Side-chain replacements in a minibinder against a muconolactone isomerase domain-containing protein

The starting design was a 94-residue minibinder, and its target was a muconolactone isomerase domain-containing protein.

Target sequence: MKYLVTGHQVIPGAGHTDQVNYLRAAKAWVKRHKEAGQLEAVYSFTDGGGVFIMNVSSHEELMKLLLTFPLSPLTQWSVRPMIDFVESADIIINTLKNFA

Starting design: SFLDFPDRRRLETLGTLREAYLTKDGKIGFREYPLSSPEAKAALASEALREILRRILRQFQFQLRFFESKGDAYPEELRFAKLNVAAYERALAQ

Predicted starting complex, target first:
Amino acid sequence: MKYLVTGHQVIPGAGHTDQVNYLRAAKAWVKRHKEAGQLEAVYSFTDGGGVFIMNVSSHEELMKLLLTFPLSPLTQWSVRPMIDFVESADIIINTLKNFA
Amino acid sequence: SFLDFPDRRRLETLGTLREAYLTKDGKIGFREYPLSSPEAKAALASEALREILRRILRQFQFQLRFFESKGDAYPEELRFAKLNVAAYERALAQ
Repeated sequence: MKYLVTGHQVIPGAGHTDQVNYLRAAKAWVKRHKEAGQLEAVYSFTDGGGVFIMNVSSHEELMKLLLTFPLSPLTQWSVRPMIDFVESADIIINTLKNFA
Repeated sequence: SFLDFPDRRRLETLGTLREAYLTKDGKIGFREYPLSSPEAKAALASEALREILRRILRQFQFQLRFFESKGDAYPEELRFAKLNVAAYERALAQ
């Protein structure tokens, strides 16, 4: 299962983060999960936040990735499931043929 | 919706308070303040913001326990979780 996941940092009034230690932890997390095949793509937006293409076998695996991302408690997540374009096209074509 | 995170694109000093308010039209608007501002300091006195901070602290405490349970497998994540737990405990002690 593939998901488009975007994250944006939200720091409340008393909150603060050590950016160097965050980036070190985030790089280690990214390396680990890319090596496990769970992160297909990882990019930063030039205006803040970032994007992942996550490849997971269950919703529980997805939840674990989100909850263990180092800055997850200060992150607002957006999660969109994705299907391969050709598979999506084939499903639609086959469905429309059945109503013809 | 607008981002819940500040759009100032500051790479080194990421820290604002996002306050929700009702507009005259009954819609929800958002206002952002630097952490050093009087507005952010006044909001920190609010019980609503303190409850948000407690929820964030509990999530970092979960991460700390999770990474501690893995021994030395996640050294950078563990170090960062410890720093955040300490920071949010300190903030709530104010």

Every structure and binding outcome described here was computed, and none was measured.

The binder sat on the target mainly through its second and third helices. From helix 2, I56, Q59, F60 and Q63 gathered around the target loop bearing P73 and L74, while F66 and F67 lay against target T68. From helix 3, F80 fitted between a target helix and that same loop, and E77 formed a salt bridge with target R32. Binder F5, L17, L44 and L53 met another target loop, running from V10 to G15.

Each design was made from the best one so far, called the incumbent, and compared with it. The starting design was the first incumbent.

1. F80I replaced the helix 3 phenylalanine that lay among target N21, Y22, A25, P70 and L71. The design was predicted to bind more weakly and was set aside. It had no reliable bound arrangement, so the contacts of I80 could not be read. Isoleucine is hydrophobic but shorter and branched near the backbone, and it probably could not span the space between the target's helix and loop.

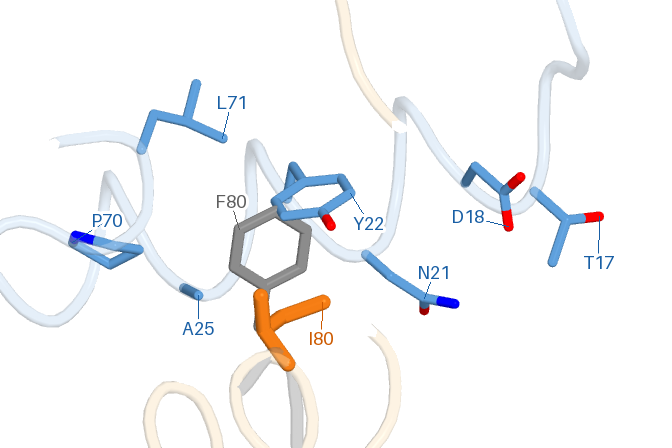
Binder F80I, with the old side chain in gray, the new one in orange, and target residues including N21, Y22, A25, P70 and L71 in blue. The close-ups each come from a single predicted structure, whose polar contacts are dashed; the description keeps to bonds found in a majority of the models.

2. E12Q removed the charge from a glutamate in binder strand 1 that had no consistent contact with the target. Predicted binding was about the same, and the incumbent stayed. The binder shifted on the target, but Q12 found no partner either, which suggested that this charge mattered little in the starting arrangement.

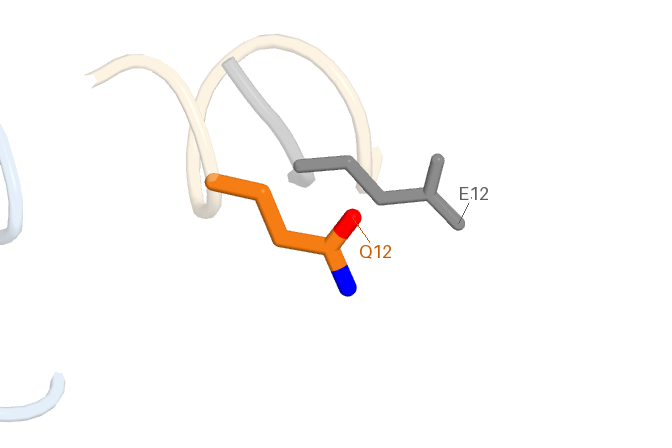
Binder E12Q, with the old binder laid onto the new pose and no target residue near enough to draw.

3. F80L put leucine in place of the ring that touched target N21, Y22, A25, P70 and L71. The replacement was predicted to destabilize the complex greatly, and F80 was retained. The binder could no longer be placed with confidence. Leucine lacks the branch near the backbone that isoleucine has, so their shared shortcoming was more likely the loss of a broad, flat aromatic surface.

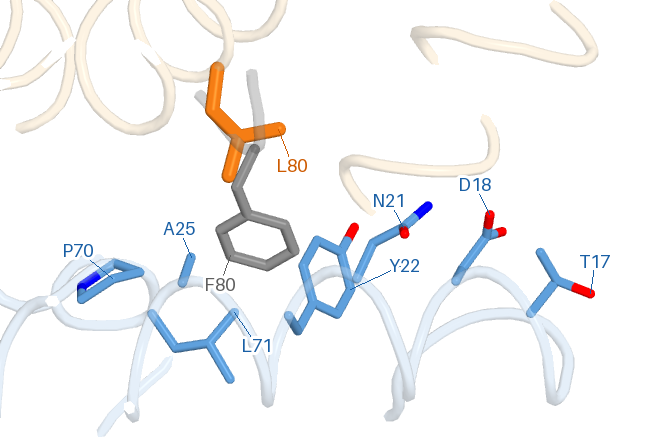
Binder F80L, shown with target N21, Y22, A25, P70 and L71.

4. L17P and L83F changed two binder leucines, the first in strand 2 against target G13 and the second in helix 3 against target N21. The design was predicted to bind about as well as the incumbent and was not carried forward. In a shifted pose, P17 had no lasting contact and F83 lay against target A14 and D18. Binder I56 reached target I11, while binder F80 touched target D18 and binder N84 hydrogen-bonded to it. Gains may have offset losses, but the two replacements could not be judged separately.

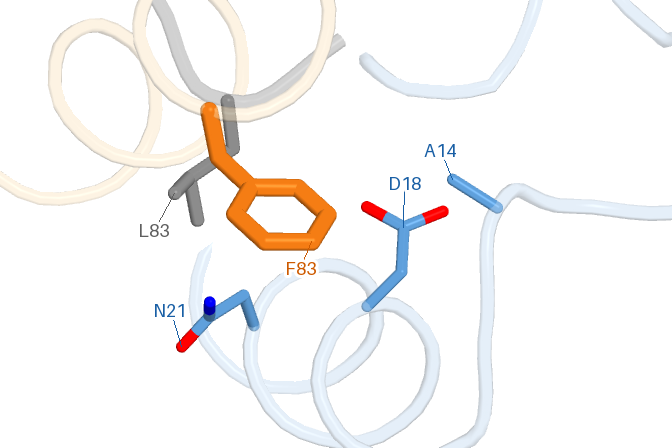
Binder L83F, shown with target A14, D18 and N21.

5. D4V placed valine at a binder loop position where aspartate only grazed target Q9 and V10. It was expected neither to help nor to hurt, and the incumbent remained. V4 made no persistent contact, the pose moved, and binder F5 left target V10. This edge of the interface apparently contributed little.

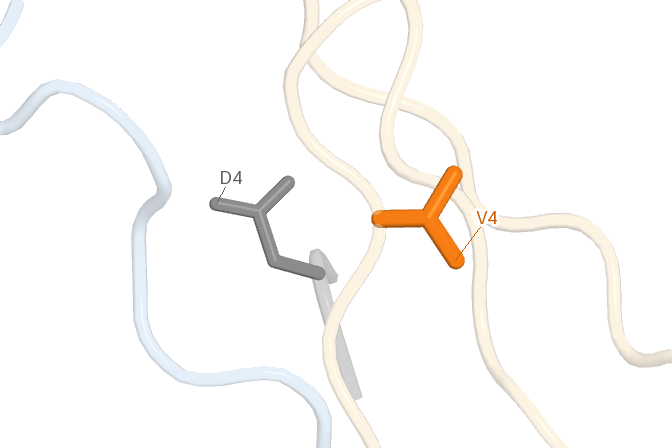
Binder D4V, with the old binder superimposed on the new pose and no target residue within drawing distance.

6. L44M and Q63N were made together. Binder L44, in helix 1, had touched target A14, while Q63, in helix 2, had rested on target P73 and hydrogen-bonded to the backbone of target L67 and F69. The design was predicted to bind far worse and was dropped. No dependable pose emerged. Asparagine keeps the amide of glutamine but is one carbon shorter, so it may have failed to reach backbone atoms that could not easily move to meet it. A cost from the methionine could not be excluded.

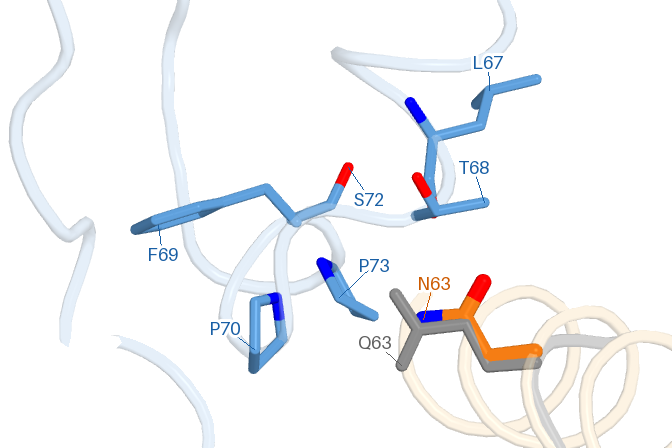
Binder Q63N, shown with target L67, T68, F69, P70, S72 and P73.

7. F60L and L83S reduced the size of two binder side chains, the helix 2 ring that covered target P73 and L74 and the helix 3 leucine beside target N21. The pair was predicted to destabilize the complex severely, and neither was kept. The bound arrangement was too uncertain to show new contacts. Both replacements removed nonpolar surface, a plausible cause, although the share due to each was unknown.

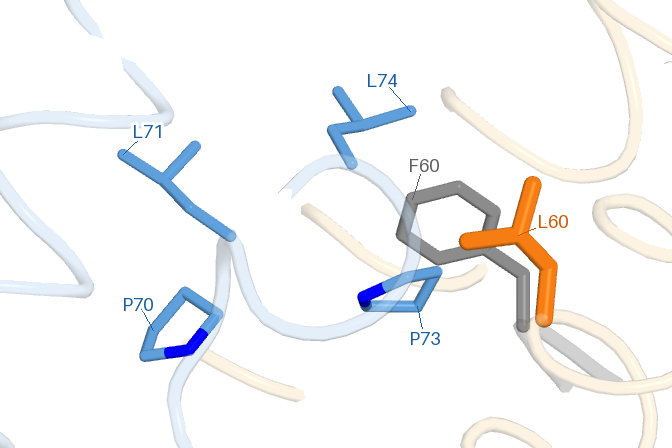
Binder F60L, shown with target P70, L71, P73 and L74.

8. F80Y added a hydroxyl to the binder ring seated among target N21, Y22, A25, P70 and L71. Predicted binding was essentially unchanged, so phenylalanine stayed. Y80 held those contacts except L71. As the pose shifted, binder R18, I56 and Y88 met target P12, I11 and A14, respectively, and binder F5 lost target V10. Set beside isoleucine and leucine, tyrosine suggested that the site needed an aromatic ring and gained nothing from the hydroxyl.

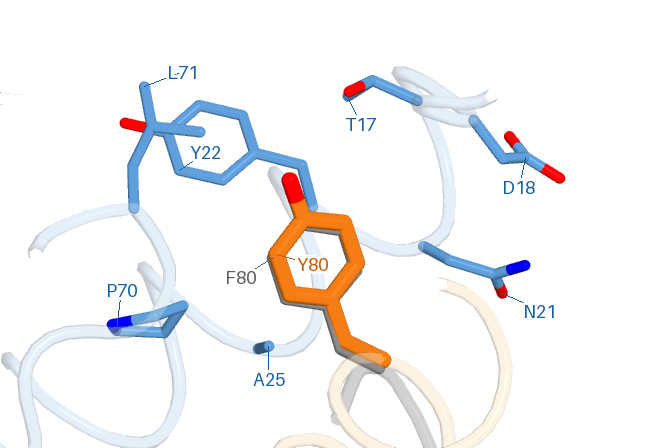
Binder F80Y, shown with target N21, Y22, A25, P70 and L71.

9. Q59L exchanged a helix 2 glutamine lying against target P73 for leucine. The design was predicted to bind about as tightly as the incumbent and did not displace it. L59 still touched that proline, and an altered pose brought binder I56 to target I11 and binder F62 to target L67. The added contacts brought no evident benefit, a reminder that touching more of a target need not improve a design.

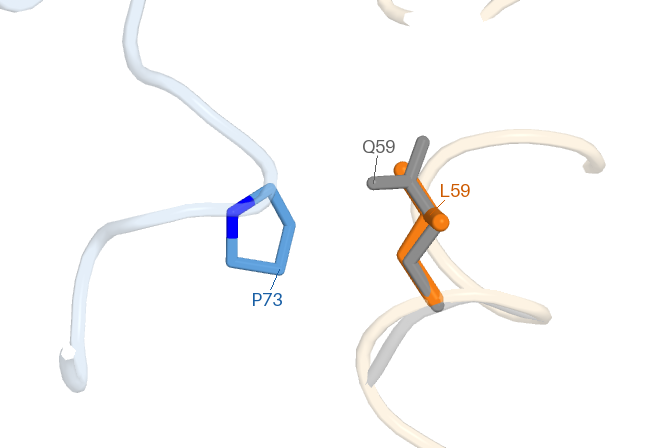
Binder Q59L, shown with target P73.

10. E77K reversed the charge of the helix 3 glutamate that formed a salt bridge with target R32. The replacement was expected to hurt binding greatly and was discarded. No trustworthy pose was found. The likely reason was electrostatic, since lysine would both remove an attraction and bring a positive charge near the arginine.

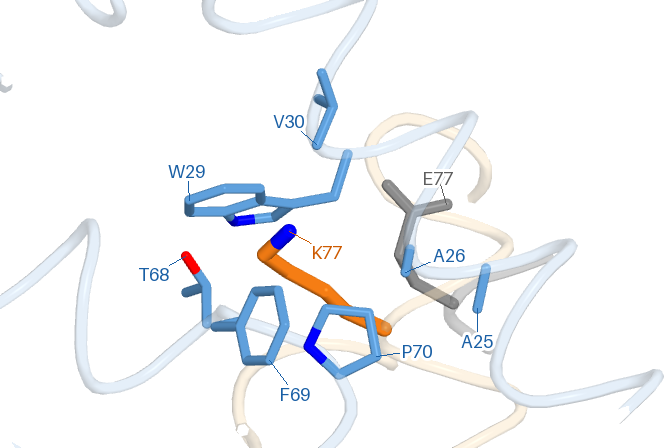
Binder E77K, with the variant laid onto the earlier design's pose and target residues including A25, W29, T68, F69 and P70.

11. Q59I put isoleucine in place of the binder glutamine beside target P73. The predicted stability of the complex hardly changed, and Q59 was retained. I59 kept the proline contact, while the pose moved and binder F5 parted from target V10. Glutamine, leucine and isoleucine all served, so this position probably supplied modest packing with no need for an amide.

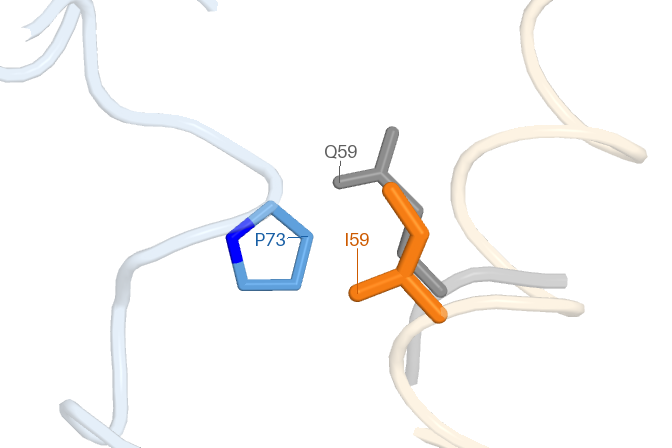
Binder Q59I, shown with target P73.

12. F60M substituted a flexible methionine for the helix 2 ring on target P73 and L74. The design was predicted to bind worse and was not kept. Its position on the target was uncertain. Aromatic faces stack well against proline rings, and losing that fit could explain both this result and part of the result of design 7, which had leucine here.

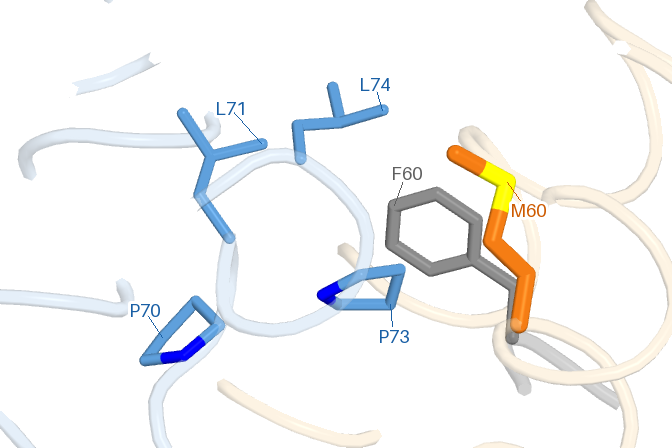
Binder F60M, shown with target P70, L71, P73 and L74.

13. R9Y introduced tyrosine in binder strand 1, where arginine had made no consistent contact with the target. The design was predicted to bind much more tightly and became the incumbent. Y9 itself only brushed target I11, but the pose changed. Binder T13 now touched and hydrogen-bonded to target D18, binder L14 lay against target T17, and binder F5 left target V10. The benefit therefore seemed largely indirect, perhaps because tyrosine favored an arrangement that brought the neighboring binder loop onto the target helix.

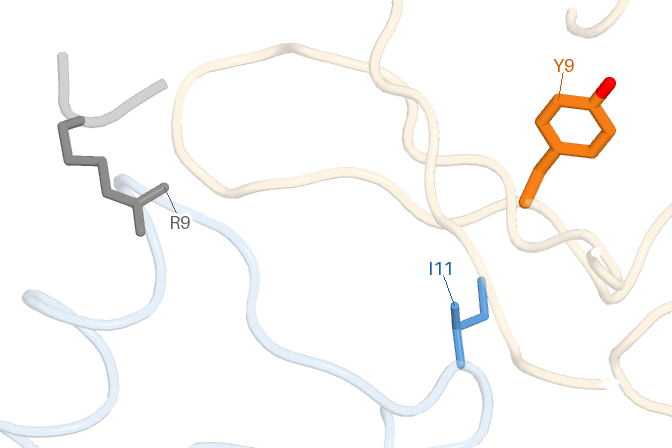
Binder R9Y near target I11, with the old binder laid onto the new pose.

14. I52K and F66Y, both in helix 2, were added to the incumbent carrying Y9. Binder I52 had no regular target partner, and F66 had touched target K64 and T68. The pair was predicted to stabilize the complex, and this design became the incumbent. K52 made only glancing contact with target I11, and Y66 kept target T68 but no longer met K64. These contacts did not explain the gain, and neither replacement could be credited alone.

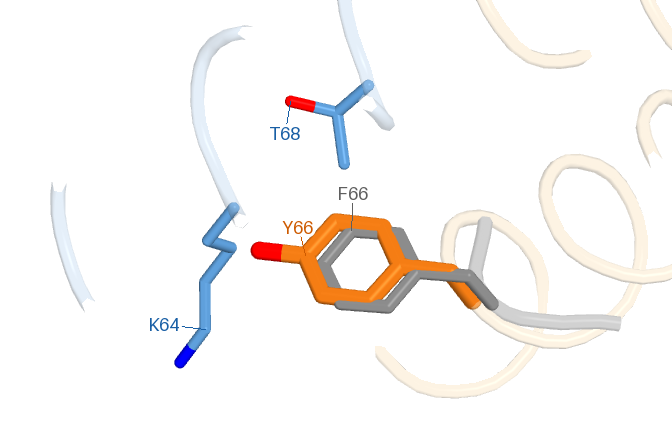
Binder F66Y, shown with target K64 and T68.

15. Y74Q replaced a binder loop tyrosine that leaned on target R32. The design was predicted to bind about equally well, and Y74 stayed. Q74 touched target A28 instead. The backbone of binder A73 lost its hydrogen bond to target R32, while binder D72 gained a salt bridge with that arginine. One way of holding it may have compensated for another.

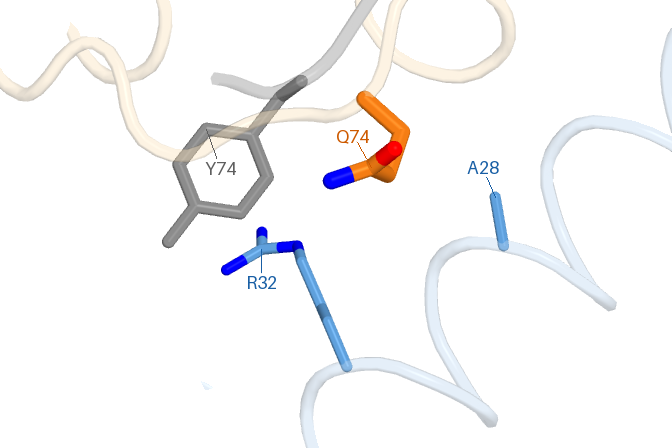
Binder Y74Q, shown with target A28 and R32.

16. D7L and E12S removed two acidic binder side chains. In the incumbent, loop residue D7 only skimmed target I11, whereas E12 now hydrogen-bonded to the backbone of target G15 and lay against target D18 despite their like charges. The design was predicted to bind more weakly and was set aside. L7 still scarcely reached target I11, and S12 only grazed target D18. Binder T13 gained a hydrogen bond to target N21, but binder R18 lost its bond to the backbone of target G13. Losing the reach of glutamate may have outweighed any relief of repulsion, although D7L could also have contributed.

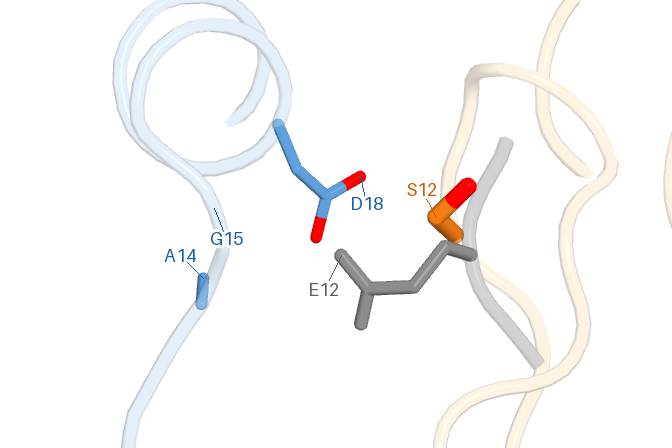
Binder E12S, shown with target A14, G15 and D18.

17. L83Y enlarged the helix 3 leucine resting on target N21. The replacement was expected to hurt binding, and L83 was retained. Y83 still touched target N21 and binder F30 gained target I11, but binder E12 lost its hydrogen bond to the backbone of target G15. Tyrosine may have disturbed that nearby polar contact. Phenylalanine had been tolerated here in design 4, alongside L17P and in an earlier incumbent, so ring size alone was not a sufficient explanation.

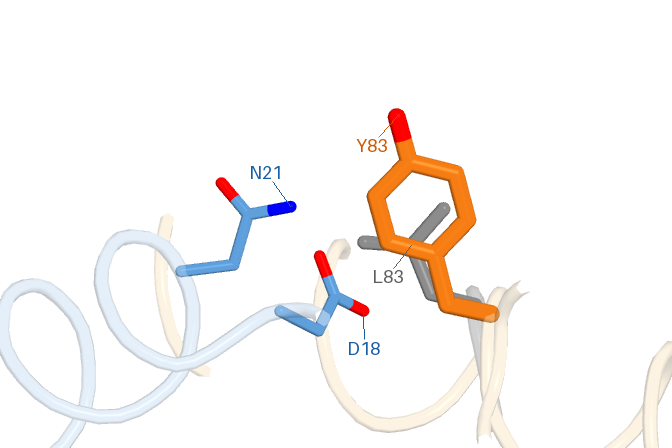
Binder L83Y, shown with target D18 and N21.

The best design overall was design 14, which carried R9Y, I52K and F66Y. It was predicted to bind far better than the starting design, and its interface was modelled with confidence.

Final design: SFLDFPDRYRLETLGTLREAYLTKDGKIGFREYPLSSPEAKAALASEALREKLRRILRQFQFQLRYFESKGDAYPEELRFAKLNVAAYERALAQ

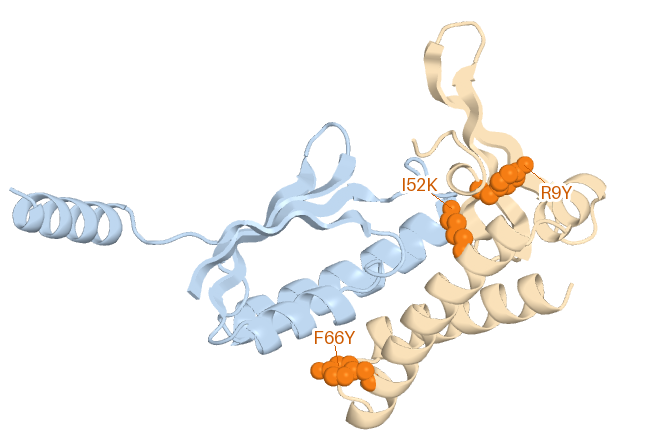
The whole final complex, with the target in pale blue, the binder in pale orange, and side chains that differ from the start as orange spheres.

For this target, the predictions favored a binder with aromatic anchors on helices 2 and 3. Position 80 suited phenylalanine or tyrosine, bridging the target helix at N21, Y22 and A25 and the target loop at P70, and position 60 suited phenylalanine against target P73. Polar contacts accompanied these rings, with binder E77 opposite target R32 and binder Q63 reaching the backbone of target L67 and F69, though Q63 was only changed as part of a pair.

The predictions also favored tyrosine at binder position 9, in a pose where E12, T13 and L14 engaged target G15, T17 and D18. Binder K52 and Y66 were favored together, while positions 4, 59 and 74 tolerated the replacements tried. The changes to avoid, by these predictions, were nonaromatic side chains at binder positions 60 and 80, a positive charge at 77, tyrosine at 83 in the final arrangement and, less certainly, shorter side chains at 12 and 63, where the longer ones reached the target's backbone.